Interviewer: The starting design is a 93-residue minibinder against integrase from Orientia tsutsugamushi, possibly one domain of it.

Target: MESITLTLKLTDKLIRKIKIPTERTSTIKDKIEPGLQLRISPTGRKTWSFEKKFRKEGIKIRIGEFPYLSIKEAIKKAIELKTLMANGIDPREVKR

Starting design: SMQERIAARILKKARKLAKAAGSAEDLVAAIQKTLDSTPGLSADVIVGVKTDKNGNVEFTATLVAKDPGKDYDPAVVSLMMDIFKVVLRKARQ

The predicted pose of the binder on its target:
């Protein structure tokens, strides 16, 4: 399995201008909130996810899609998920 | 744009380096040297590659804007994606 991970400070302006000429989904991690990821498909679809280790398991949770969720909103949701996990709550059990 | 021209030059160099490199790890080290020695890039970049025993390949890039008050030029991000394709192809050889 092949992956690319970029770590950089994300802004809405930058995300709108990113052009990813790749045949594979690319993952961009936010430098400030590293569990937050922007996934960019080969067709250009930009999806927010949050990934963090919980009870020795790597958990990845879909948050939403850019531009309907901005970087600011995506960070807020990531912090909420991180807080649930820090309190021992699996976010997958409370998601609707 | 200037960043697009710089990115194109680096990508061309990366493709040439891939022909000479003995491994994906050697290639990424050579690309890092090219990035470090290229004037005018809008970001400082650190690149890495890890290949495990199962053949899984992870390419990483950390970008830090040289001007803290400015966004990264998208050309630098696109360059990292293009370099990934070169590195991946090398790793599969």
């Amino acid at each position: 399995m092949e992956s690319i991970t970029l770590t950089l400070k994300l802004t809405d302006k930058l995300i709108r201008k990113i052009k990813i000429p790749t045949e594979r989904t690319s993952t961009i991690k936010d430098k400030i909130e590293p569990g937050l990821q922007l996934r960019i498909s080969p067709t250009g679809r930009k999806t927010w996810s949050f990934e963090k280790k919980f009870r020795k398991e790597g958990i990845k949770i879909r948050i939403g899609e850019f531009p309907y969720l901005s970087i600011k909103e995506a960070i807020k949701k990531a912090i909420e998920l991180k807080t649930l996990m820090a309190n021992g709550i699996d976010p997958r059990e409370v998601k609707r | 744009s200037m960043q697009e021209r710089i990115a194109a030059r680096i990508l061309k160099k990366a493709r040439k380096l891939a022909k000479a490199a003995g491994s994906a790890e050697d290639l990424v080290a050579a690309i890092q040297k090219t990035l470090d020695s290229t004037p005018g890039l809008s970001a400082d970049v650190i690149v890495g590659v890890k290949t495990d025993k199962n053949g899984n390949v992870e390419f990483t890039a950390t970008l830090v804007a040289k001007d803290p008050g400015k966004d990264y030029d998208p050309a630098v991000v696109s360059l990292m994606m293009d370099i990934f394709k070169v590195v991946l192809r090398k790793a599969r050889q």

How does it sit?

Designer: Its second strand pairs, backbone to backbone, with target residues M1, S3, T5 and T7. Its third helix covers the target's hydrophobic I4, L6, L14 and I18, and the preceding loop reaches target L8, K9 and T11. All structures and binding outcomes here are computed predictions, not measurements.

Interviewer: What does the binder mutation D82M do?

Designer: D82, in the third helix, has no lasting target contact. The mutation is predicted to be neutral. Methionine only grazes target P21, probably too lightly to matter.

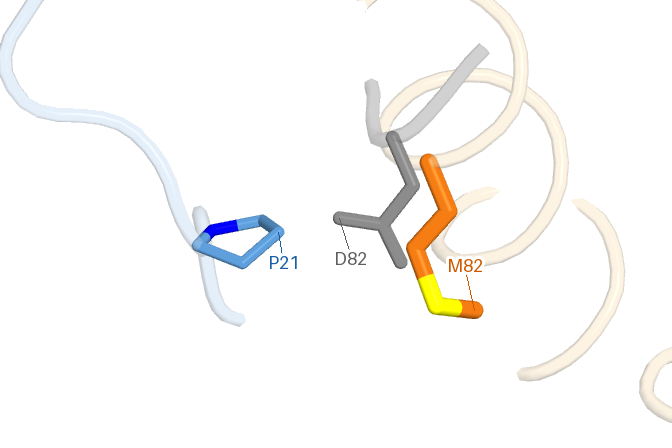
D82M beside target P21, with the old side chain gray, the new one orange and target residues blue. Each close-up shows one of several predicted models, with close polar atoms joined by dashes; the discussion ignores those that don't recur across predictions.

Interviewer: And F84G, in the same helix?

Designer: F84 rests against target S3 and I4. This mutant scores far above the start and becomes the current lead. Glycine just brushes target I4, and the strand pairing slides: binder F59 now pairs with target M1, while binder E58 contacts target M1 and S3. The bulky ring may have been crowding the target strand.

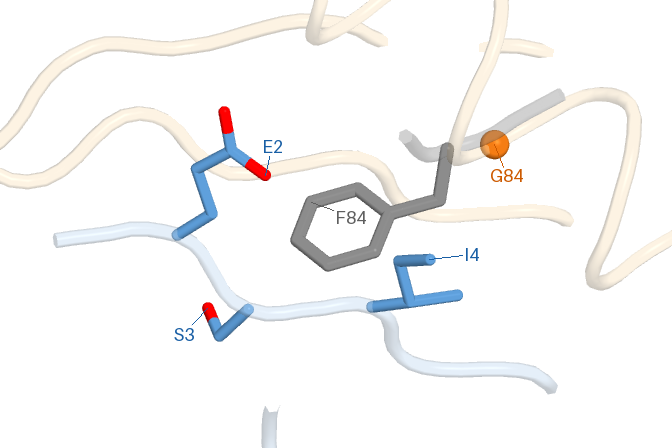
F84G with target E2, S3 and I4.

Interviewer: What about A61Q?

Designer: In the current lead, this strand residue makes backbone hydrogen bonds to target S3 and T5. Computed binding goes down sharply. Glutamine lies against target L6, and its backbone pairing moves to T5 and T7. A long polar side chain probably fits poorly on that hydrophobic surface.

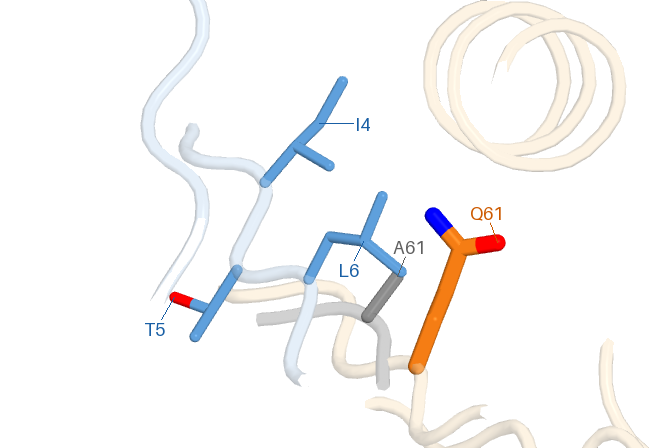
A61Q with target I4, T5 and L6, the old binder overlaid on the new pose.

Interviewer: How does A91L fare?

Designer: A91, late in the third helix, makes no steady contact. The mutation is predicted to be tolerated, without gain. Leucine doesn't engage the target either.

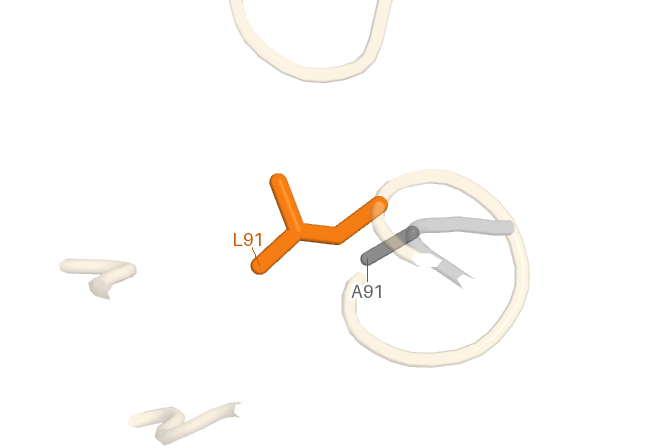
A91L, with no target residue near enough to draw.

Interviewer: And M81V?

Designer: M81 reaches from that helix to target L6 and I18. The mutant is predicted to bind worse than the current lead. The pose shifts, and valine only skims target I4 and L6, suggesting it is too short to fill this hydrophobic patch.

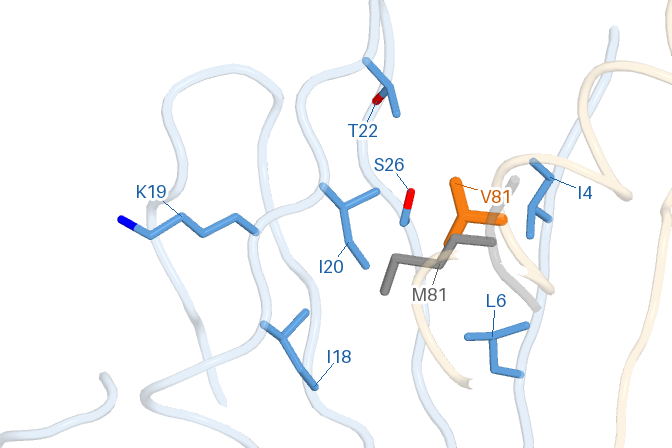
M81V among target I4, L6, I18 and their neighbours.

Interviewer: What happens with D82K?

Designer: In the current lead, D82 forms a salt bridge with target K19. Computed binding is about unchanged. The pose shifts and lysine sits near the like-charged K19, so that bridge seems dispensable.

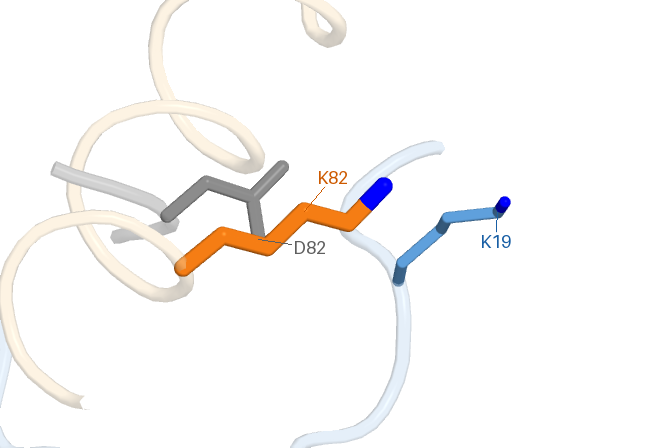
D82K beside target K19.

Interviewer: And K85N?

Designer: K85, also in the third helix, lies close to the target's positive K19. The mutation is predicted to be beneficial and joins F84G in the current lead. Asparagine rests against target E23 and hydrogen-bonds to target R24, and the strand returns to its starting alignment. Trading charge repulsion for a hydrogen bond plausibly helps.

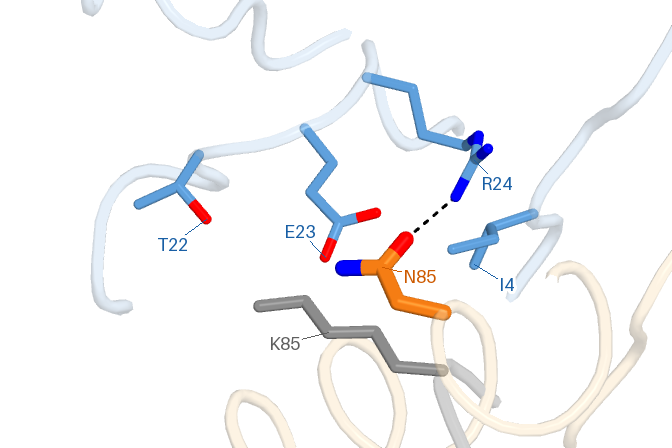
K85N with target I4, T22, E23 and R24.

Interviewer: What about T62D, on the pairing strand?

Designer: T62 leans on target T7. The mutant scores level with the current lead. Aspartate forms a salt bridge with target K31, which also bonds to the backbone of binder L63. These gains may merely offset the lost packing.

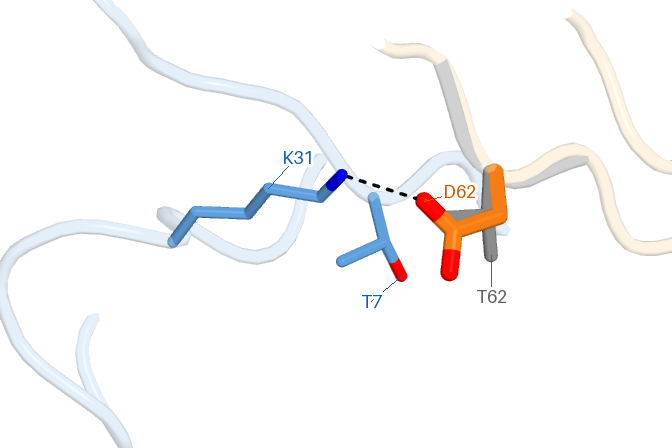
T62D with target T7 and K31.

Interviewer: And V57N, earlier in that strand?

Designer: V57 pairs through its backbone with target M1 and S3. The change is predicted to be neutral. Asparagine keeps only the S3 pairing, while binder E58 gains contact with target S3, and binder Y72 with target L14. The side chain probably matters little where the backbone does the bonding.

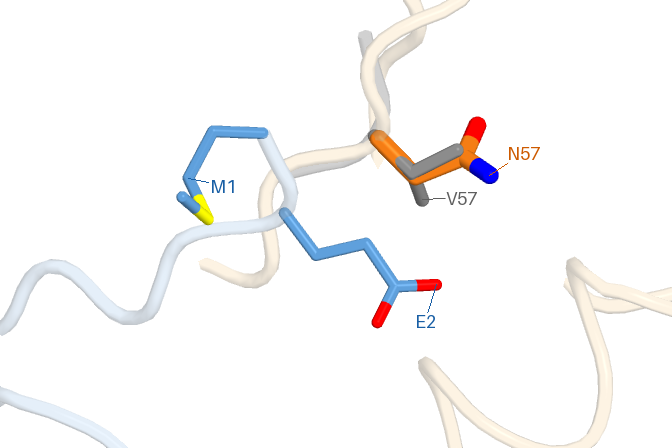
V57N near target M1 and E2.

Interviewer: What does Y72V do in the loop?

Designer: Y72 lies against target L8 and K9 and hydrogen-bonds to the K9 backbone. Computed binding goes up, so the current lead takes on Y72V. Valine only lightly touches target L8 and L14. Binder V64 gains contact with target K31, and binder D71 meets target L14 as binder V77 leaves it. A smaller residue may let the loop settle, though the contacts don't clearly explain the gain.

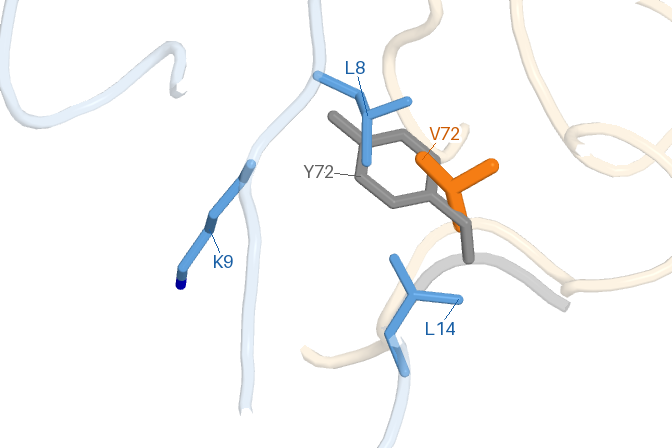
Y72V with target L8, K9 and L14.

Interviewer: And A14V?

Designer: The binder's A14, in the first helix, has no regular target partner. The mutant scores about the same as the current lead. Valine also stays out of the interface.

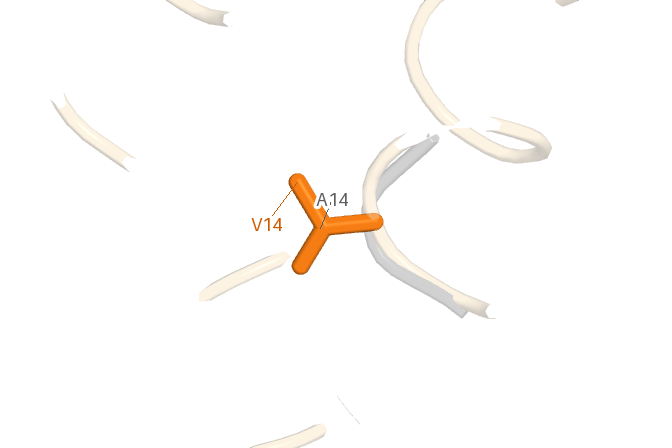
A14V, with no target residue within drawing distance.

Interviewer: What about R92G?

Designer: R92, ending the third helix, forms a salt bridge with target E2 but sits near the target's positive R24. The mutation is predicted to be neutral. Glycine engages neither, so losing an attraction and a repulsion may cancel out.

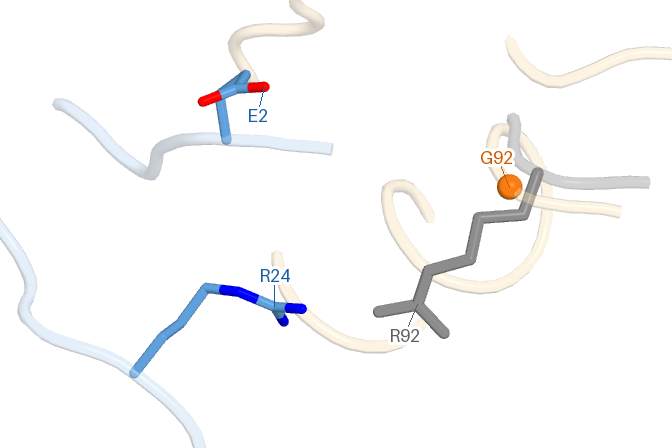
R92G with target E2 and R24.

Interviewer: How does T62D fare with Y72V present?

Designer: T62 still rests on target T7, and computed binding again holds steady. Aspartate makes the same salt bridge to target K31, apparently an even exchange.

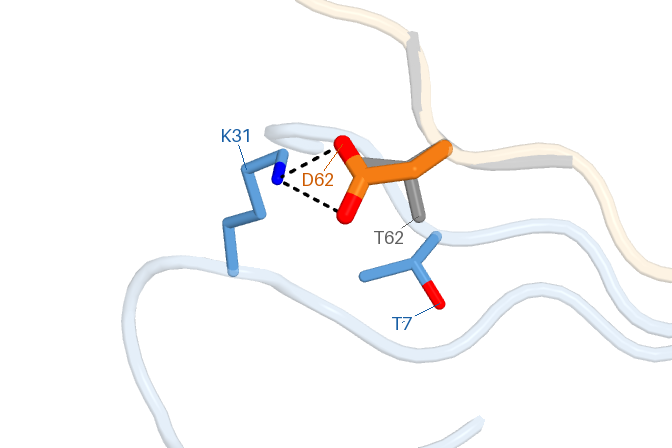
T62D in the Y72V background, with target T7 and K31.

Interviewer: And R92W?

Designer: The current lead still has arginine against target E2 and near R24. Tryptophan is predicted to be tolerated, with no advantage. It lies against E2 and hydrogen-bonds to it. With glycine scoring similarly, this position appears to contribute little.

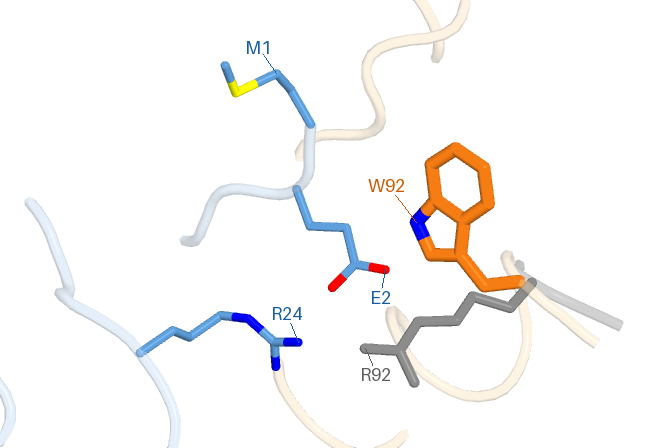
R92W with target M1, E2 and R24.

Interviewer: What about V57L?

Designer: V57 retains its backbone bonds to target M1 and S3. The mutant is predicted to bind about as well as the current lead. Like asparagine, leucine keeps just the S3 pairing, again suggesting little side-chain preference.

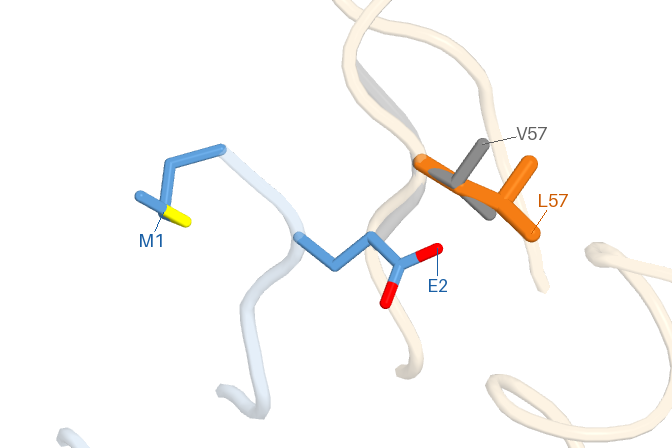
V57L near target M1 and E2.

Interviewer: And D71E?

Designer: The loop's D71 hydrogen-bonds to target T11 and touches target L14. The mutation is predicted to be neutral. Glutamate keeps that bond and leans on target K13, while binder V77 regains target L14. Either acid seems to serve.

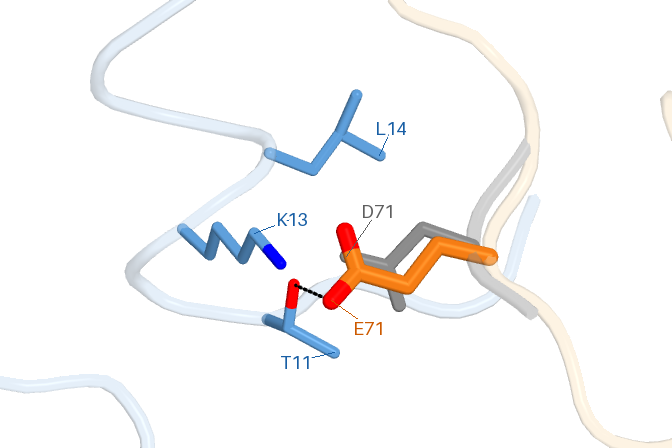
D71E with target T11, K13 and L14.

Interviewer: Which design comes out best overall?

Designer: The one carrying F84G, K85N and Y72V. It is predicted to bind far better than the start, with a confidently modelled interface.

Final design: SMQERIAARILKKARKLAKAAGSAEDLVAAIQKTLDSTPGLSADVIVGVKTDKNGNVEFTATLVAKDPGKDVDPAVVSLMMDIGNVVLRKARQ

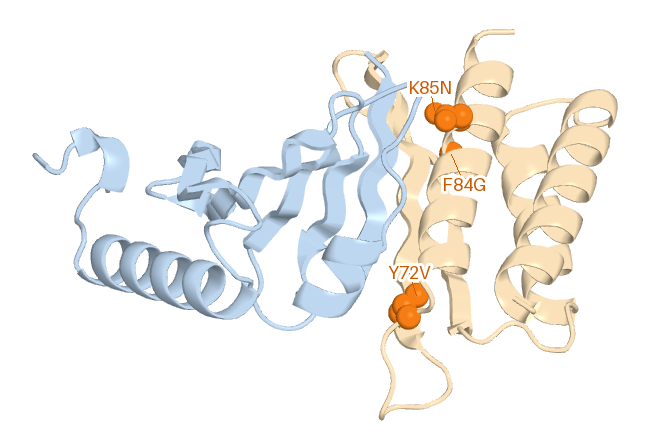
The final complex, with the target pale blue, the binder pale orange and side chains that differ from the start as orange spheres.

Interviewer: So what does this target want from a binder?

Designer: The predictions favor a strand whose backbone, at binder positions 57, 59, 61 and 63, pairs with the target from M1 to T7. Beside it, a helix lays the binder's hydrophobic P74, V77, M80, M81 and L88 over target I4, L6, L8, L14 and I18.

On the binder, they favor small residues at 84 and 61, valine over tyrosine at 72, a long hydrophobic side chain at 81, and a neutral hydrogen-bonding one at 85, facing target E23 and R24. They argue against a bulky ring at 84, glutamine at 61, shortening 81 to valine, and lysine at 85 near the target's positive K19. The mutations tried at binder positions 14, 57, 62, 71, 82, 91 and 92 leave computed binding about the same, even when they make or break a salt bridge.